# A Helical Minibinder Against Major Sperm Protein

The target was major sperm protein from Rhabditida, whose filaments drive the crawling of nematode sperm. The site was a stretch of beta strands and adjoining loops, where hydrophobic and aromatic side chains lay among polar and charged ones.

Target sequence: MAQSVPPGDIATQPGTKIVFNAPYDDKHTYHIKVTNSSARRIGWAFKTTNMKRLGVDPAAGVLDPKENALIAVSCDAFAYGQEDTNNDRVTIEWTNTPDGAAKQFRREWFQGDGMVRRKNLPIEYNP

Starting minibinder, 67 residues: SNYEDLLEEFEFLKENKEQLVKKGFVGSALREAEDVLENMKKAGFPPEEIKEMEEIVEYLKREKAKQ

Computed backbone of the complex, before any changes:
């Protein structure tokens, strides 16, 4: 059964963190590339620590093996040095899709007994 | 900003500029590229890398103009 198999690896570029650069008086948008390096189709979704200031587009999708997605990560203007940003991050979660499922993201894939893997990308803000 | 972080962003844009355009991100990619170029200049990157980044910005400007 496909959902009883643990999800394989993904790769992200950047691999370890997301960095925004000053000044923070305007919106900044950078991009992440997510690659499914496993042998099975996955469903993936992003979360952020601050839904009001940080945006992710697209926030969810499906990737066949070796396929990649480009995701915009944005940060609205804010008072740098006055907000607590120390725990800011985006998180990608992913899981194998059920056998026979259409290639269209379904939230319920994350709500069953199948294994969900997670990767955090901390956000750093250069002064 | 951190020199190594800027280098990583520069390399990302070199690898992915065409795919960013294909996926409909030309506007946000141009804004990112302009920010990266400005910060590379402030950080004192070698002139040849500055020129490469300027070419990426120019490429994205041309692609945006086709929109």
């Amino acid at each position: 059964m496909a959902q009883s198999v643990p999800p394989g690896d993904i790769a992200t570029q950047p691999g370890t963190k997301i960095v925004f650069n000053a000044p923070y008086d305007d919106k900044h948008t950078y991009h992440i590339k997510v690659t499914n390096s496993s042998a099975r189709r996955i469903g993936w979704a992003f979360k952020t620590t601050n839904m009001k200031r940080l945006g992710v587009d697209p926030a969810a999708g499906v990737l066949d093996p070796k396929e990649n997605a480009l995701i915009a990560v944005s940060c609205d203007a804010f008072a740098y040095g006055q907000e607590d940003t120390n725990n800011d991050r985006v998180t990608i979660e992913w899981t194998n899709t059920p056998d026979g499922a259409a290639k269209q993201f379904r939230r319920e894939w994350f709500q069953g007994d199948g294994m969900v893997r997670r990767k955090n990308l901390p956000i750093e803000y250069n002064p | 900003s951190n020199y190594e972080d800027l280098l990583e962003e520069f390399e990302f844009l070199k690898e992915n500029k065409e795919q960013l355009v294909k996926k409909g991100f030309v506007g946000s990619a141009l804004r990112e590229a302009e920010d990266v170029l400005e910060n590379m200049k402030k950080a004192g990157f070698p002139p040849e890398e500055i020129k490469e980044m300027e070419e990426i910005v120019e490429y994205l400007k041309r692609e945006k103009a086709k929109q």

Nothing was tested at the bench; all structures and effects on binding were computed predictions. Each design was made from the best one so far, the incumbent, and compared with it. Mutations were always in the binder, and were carried forward only when a design became the incumbent.

## The strand surface and its borders

The first design changed L to R at position 20, in helix 1, where the leucine rested against target H31 and L70. The substitution sharply reduced predicted affinity, and the binder could not be placed reliably on the target. Arginine probably brought a charge into a spot suited to nonpolar packing.

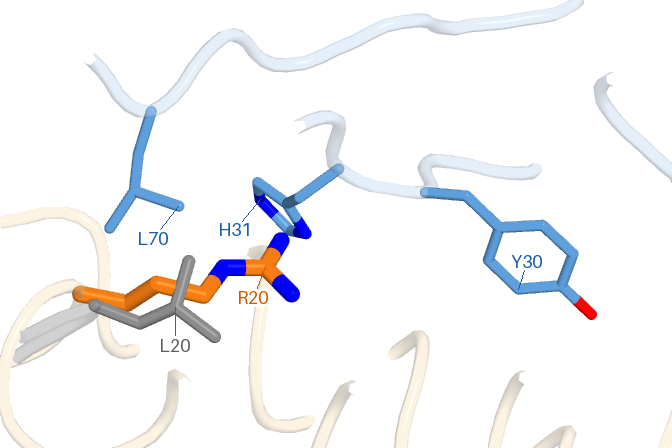
L to R at position 20, overlaid on the incumbent's pose, with the old side chain gray, the new one orange, and target Y30, H31 and L70 blue. Here and below, any dashes link polar atoms that lie close in one sampled model; the text goes by what most predictions agree on, which may be fewer bonds.

Design 2 combined F to V at position 12 with L to P at position 20. Binder F12, also in helix 1, lay against target Q13, H31, I32 and K33, sharing H31 with binder L20. The variant was predicted to perform far worse than the incumbent, and no dependable complex emerged. Valine covers less surface and proline disrupts helices, so either could have been responsible.

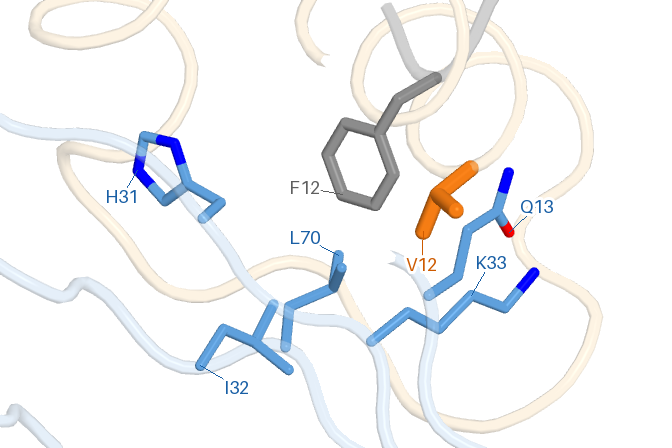
F to V at position 12, overlaid on the incumbent's pose, with target Q13, H31, I32, K33 and L70.

Design 3 changed R to M at position 31, in helix 2, where arginine hydrogen bonded to the backbone of target K27. The computed verdict was destabilizing for binding. The binder's placement became uncertain, plausibly because a methionine side chain cannot donate that bond.

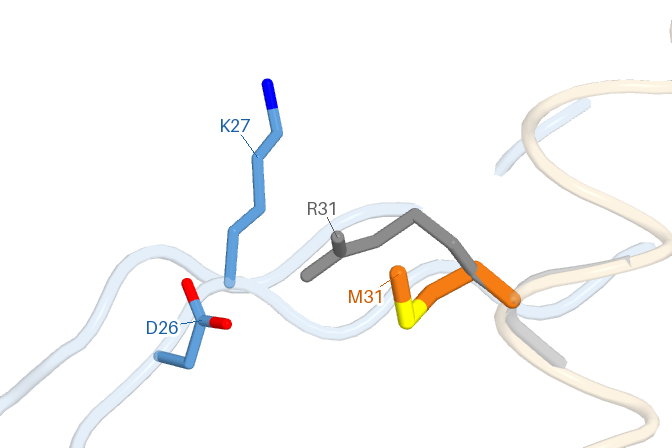
R to M at position 31, superimposed on the incumbent's pose beside target D26 and K27.

Design 4 paired D to T at position 5 with F to N at position 12. Binder D5, early in helix 1, formed a salt bridge with target K17 and touched V19, though it lay near the target's like-charged E124. With both mutations, the complex was expected to be less stable, and its geometry was unresolved. Losing the salt bridge, the ring over the strands, or both could have mattered.

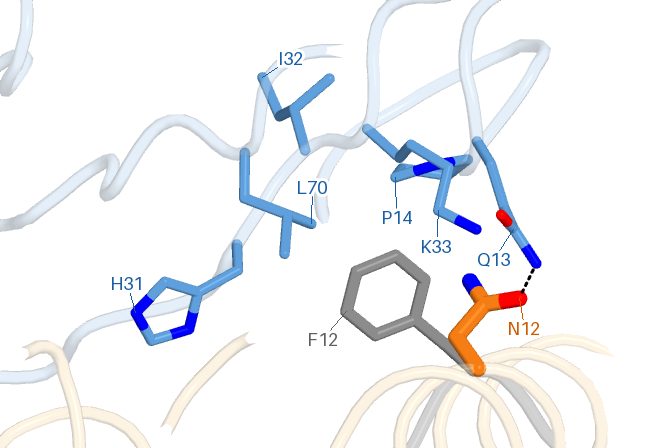
F to N at position 12, among target Q13, P14, H31, I32, K33 and L70.

Design 5 joined F to N at position 12 with S to V at position 1, a terminal residue without lasting target contact. The substitutions greatly reduced predicted affinity and left no trustworthy binding mode. The lost ring was the likelier cause, although neither mutation was tried alone.

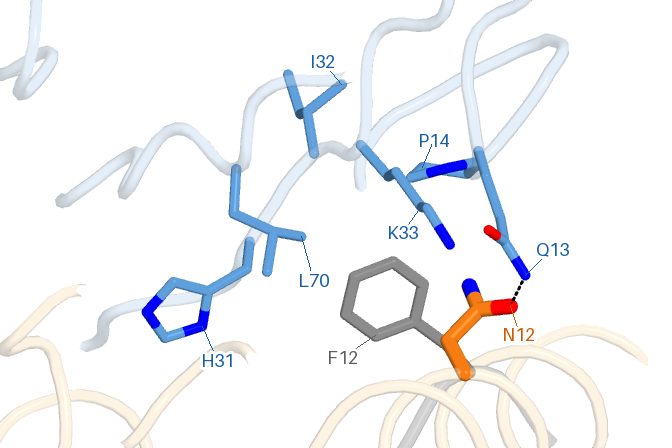
F to N at position 12 in design 5, with target Q13, H31, I32 and K33.

Design 6 made N to W at position 16 and E to W at position 32. Binder N16, in helix 1, hydrogen bonded to target K33. Binder E32, in helix 2, touched target Y30 and hydrogen bonded to the backbone and side chain of target H31. In the prediction, this variant performed far worse than the incumbent and found no clear placement. The bulky indoles may have crowded sites that held smaller polar groups.

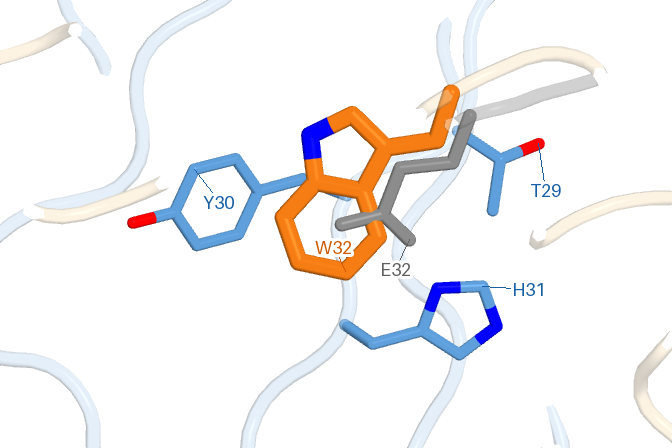
E to W at position 32, beside target T29, Y30 and H31.

Design 7 changed only F to Y at position 12, adding a hydroxyl to the ring that met target Q13 and H31 through K33. The modelled effect on binding was destabilizing. No reliable contacts could be read, but the hydroxyl may have lacked room or a bonding partner.

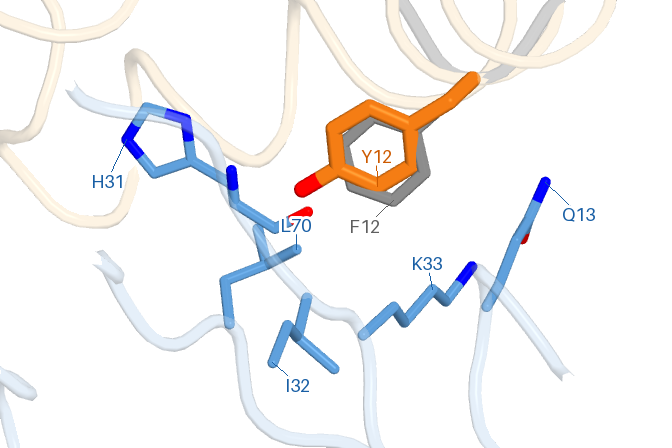
F to Y at position 12, laid over the incumbent's pose, with target Q13, H31, I32, K33 and L70.

Design 8 altered the same ring, with F to H at position 12. Given this mutation, the complex was predicted to be much less stable, and its arrangement was uncertain. Histidine is smaller and more polar than phenylalanine. Together with the tyrosine result, this suggested that the site needed a nonpolar ring of a particular size.

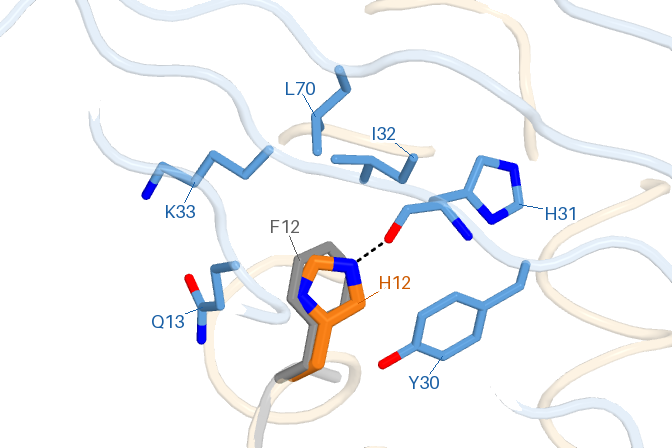
F to H at position 12, with target Q13, Y30, H31, I32, K33 and L70.

## Around target Y30, H31 and L70

Design 9 combined D to E at position 5, lengthening the partner of target K17, with F to Y at position 25. Binder F25, in helix 2, sat against target H31, L70 and A72. The substitutions reduced predicted affinity, and the binder had no well-defined position. Both were conservative, and their effects could not be separated.

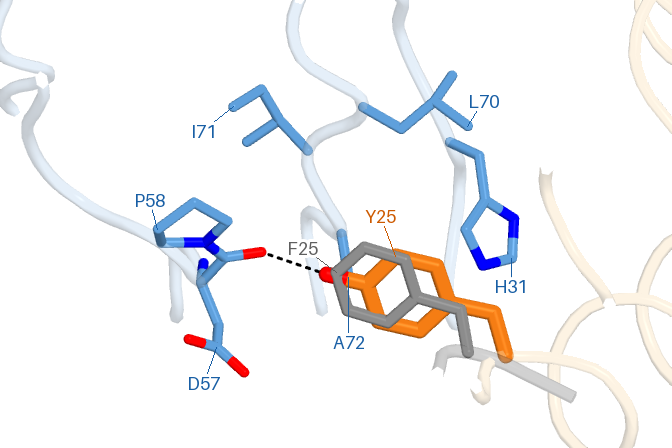
F to Y at position 25, near target H31, D57, L70 and A72.

Design 10 changed E to H at position 32, replacing the glutamate that touched target Y30 and bonded to target H31. The variant was predicted to perform better than the incumbent and took its place. Binder H32 kept the Y30 contact without those hydrogen bonds. Elsewhere, binder E8 reached target P14 and bonded to the G15 backbone, while binder E9 traded target Y30 for a hydrogen bond to target N21. A compact polar ring may have let the helices seat more favorably.

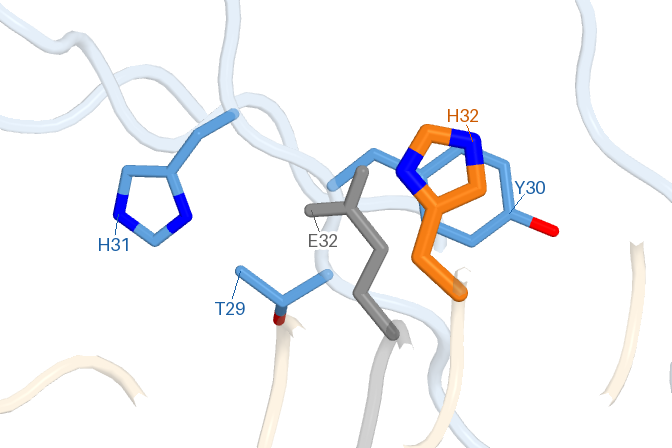
E to H at position 32, with target T29, Y30 and H31.

Design 11 added L to F at position 13 and F to Y at position 25. Binder L13, in helix 1, had no persistent target contact, while F25 now touched target H31 and L70. The computed verdict was stabilizing, so the incumbent now carried F13, Y25 and H32. Binder F13 stayed off the target, and Y25 touched only target H31. Hydrogen bonds appeared from binder E8 to target T16 and from binder R31 to the target K27 backbone, while those from binder E9 to target N21 and binder S28 to target H31 vanished. These exchanges did not clearly explain the gain; F13 may have helped the binder's internal packing.

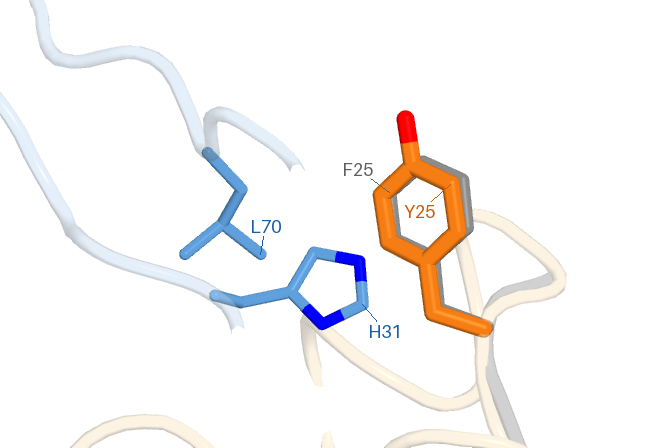
F to Y at position 25, beside target H31 and L70.

Design 12 made F to T at position 12 and Y to R at position 25. Both rings contacted target H31, and binder F12 also met target Q13, I32 and L70. With these replacements, the complex was expected to be far less stable, and no convincing arrangement was found. Removing both rings probably stripped away much of the nonpolar interface.

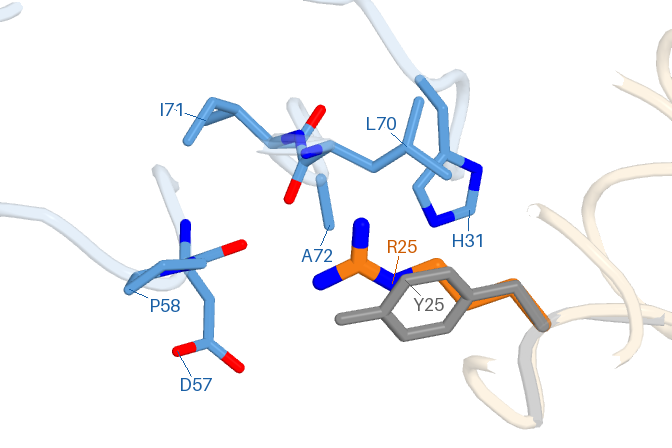
Y to R at position 25, overlaid on the incumbent's pose, with target H31, D57, L70 and A72.

Design 13 changed H to Y at position 32, where histidine leaned on target Y30. The substitution strongly reduced predicted affinity. Yet tyrosine kept that contact and bonded to the target V19 backbone, binder Y25 reached target D57 and A72, and binder S28 regained its bond to target H31. Lost were the bond from binder E8 to target T16, the salt bridge from binder E15 to target K33, and the contact of binder D35 with target N21. The larger ring may have shifted the binder unfavorably, a reminder that new contacts need not mean improvement.

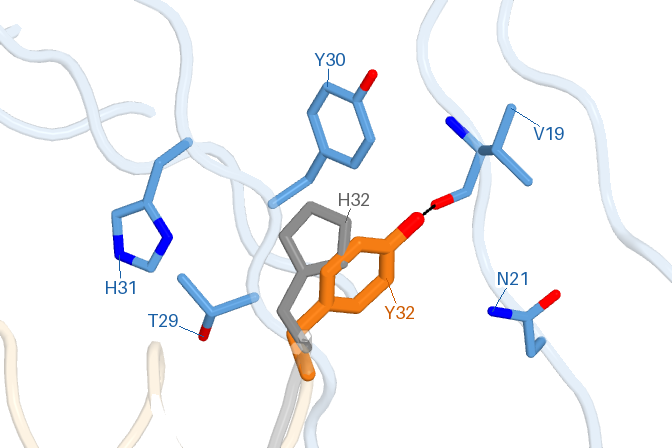
H to Y at position 32, with target V19, N21, T29, Y30 and H31.

Design 14 made Y to F at position 25 and H to E at position 32, whose rings touched target H31 and Y30 respectively. Only F13 then distinguished it from the start. Its computed performance was worse than the incumbent's. Binder F25 and E32 recovered their original contacts, but binder E8 lost target T16, and binder D35 lost target N21 and Y30. Given design 10, giving up histidine was the likelier cause.

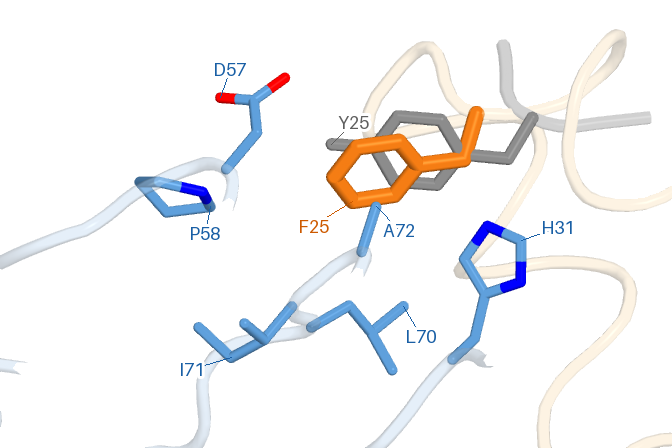
Y to F at position 25, among target H31, D57, P58, L70, I71 and A72.

## The polar rim

Design 15 changed R to W at position 31. In the incumbent, this arginine formed a salt bridge with target D26, bonded to the target K27 backbone, and both touched and bonded to target H28. The change was predicted to be strongly destabilizing, leaving the bound position in doubt. Like methionine, tryptophan lacks the charged, hydrogen-bonding tip that this loop appeared to favor.

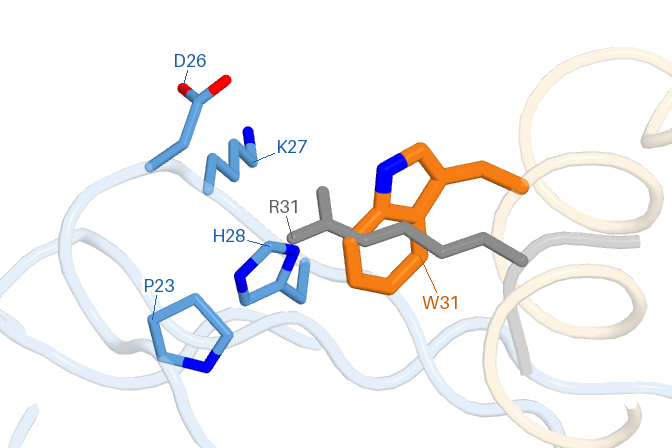
R to W at position 31, with target P23, D26, K27 and H28.

Design 16 paired E to W at position 15 with N to Q at position 16. Both helix 1 residues hydrogen bonded to target Q13 and engaged target K33, E15 by a salt bridge and N16 by hydrogen bonding and packing. With both mutations, the modelled complex was much less stable and had no settled geometry. Tryptophan removed a complementary charge, and the longer glutamine may have misplaced its amide.

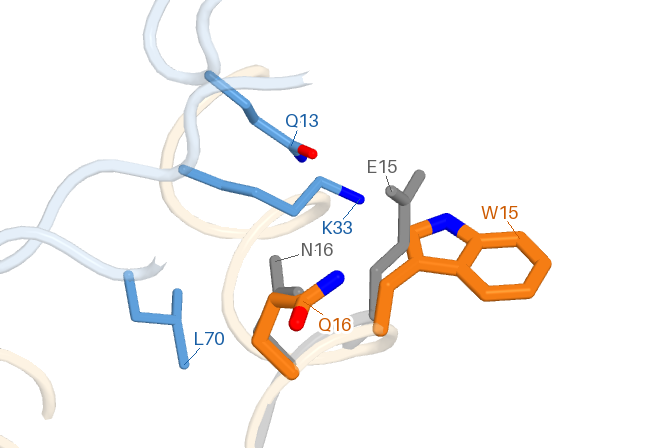
E to W at position 15 and N to Q at position 16, with target Q13, K33 and L70.

Design 17 changed only N to H at position 16, replacing the amide that bonded to target Q13 and K33. The substitution greatly reduced predicted affinity, and the binder could not be positioned with confidence. Every replacement tried here was larger than asparagine, so limited room was a plausible explanation.

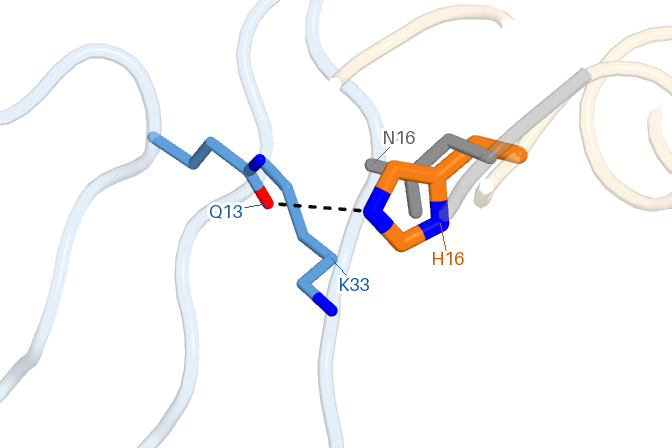
N to H at position 16, beside target Q13 and K33.

## The patch at target L70 and A72

Design 18 combined N to G at position 2 with Y to F at position 25. Binder N2, in the terminal loop, only grazed target K17, and binder Y25 rested on target H31. The predicted verdict was stabilizing, and this design became the incumbent. Binder G2 made no lasting contact, whereas F25 spread across target H31, D57, L70 and A72. Binder E9, F12 and N16 gained packing against target Y30, K33 and L70 respectively, while binder D5 lost target V19 and binder D35 lost target N21 and Y30. Removing the hydroxyl plausibly let the ring settle closer, but glycine's contribution was not isolated.

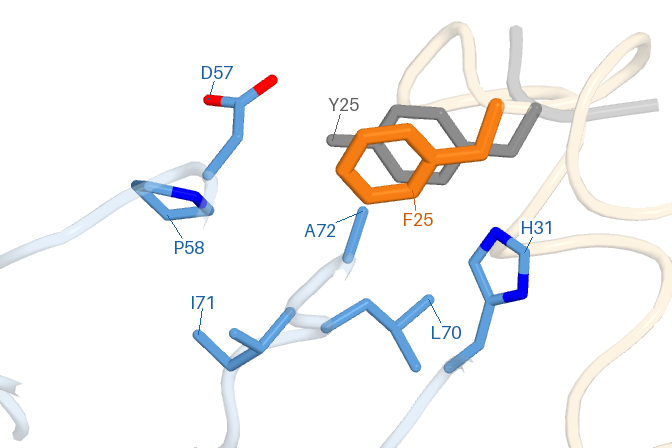
Y to F at position 25 in design 18, with target H31, D57, L70 and A72.

Design 19 made L to Y at position 20 and F to I at position 25, where both residues shared target H31 and L70. With this pair, the complex was expected to be far less stable, and no reliable structure resulted. Enlarging one side chain while shrinking the other probably spoiled their joint fit.

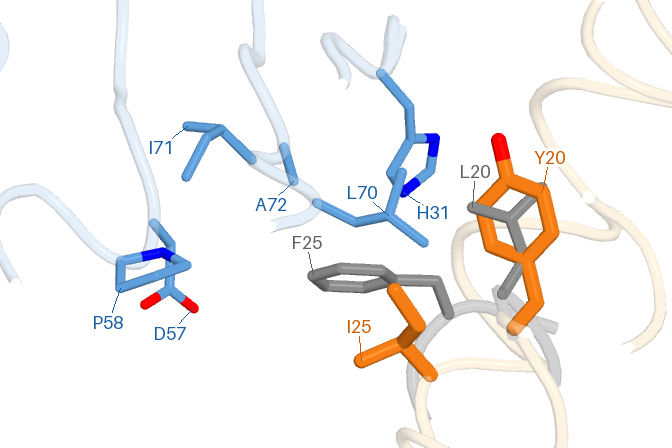
L to Y at position 20 and F to I at position 25, with target H31, D57, L70 and A72.

## The whole interface

Design 18 was the overall best, predicted to be far better than the start and modelled with a confident interface. It carried N to G at position 2, L to F at position 13 and E to H at position 32.

Final sequence: SGYEDLLEEFEFFKENKEQLVKKGFVGSALRHAEDVLENMKKAGFPPEEIKEMEEIVEYLKREKAKQ

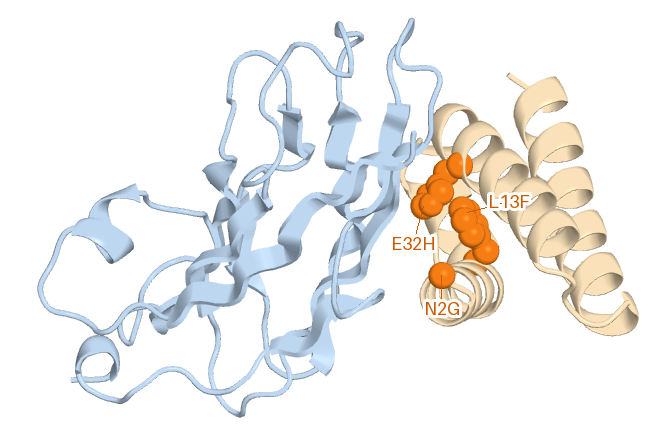
The final complex, with the target pale blue, the binder pale orange, and side chains differing from the start as orange spheres.

The predictions favored a nonpolar center of binder F12, L20 and F25 over target H31 and L70. Phenylalanine was preferred at position 12 even to other rings, whereas tyrosine at 25 was acceptable alongside F13. At position 32 they favored histidine, which in the final model touched target Y30 and also hydrogen bonded to target H31. Binder G2 and F13 lay off the interface, and their separate value remained unknown.

Around the center, the favored design kept acidic binder D5 and E15 opposite target K17 and K33, a short amide at 16 for target Q13 and K33, and arginine at 31 for the target's D26 and K27 loop. Binder Q19 and S28 added hydrogen bonds but were never varied. The predictions argued against charged or smaller residues in the center, proline in helix 1, bulkier side chains at 16 and 32, and removing the charge at 31.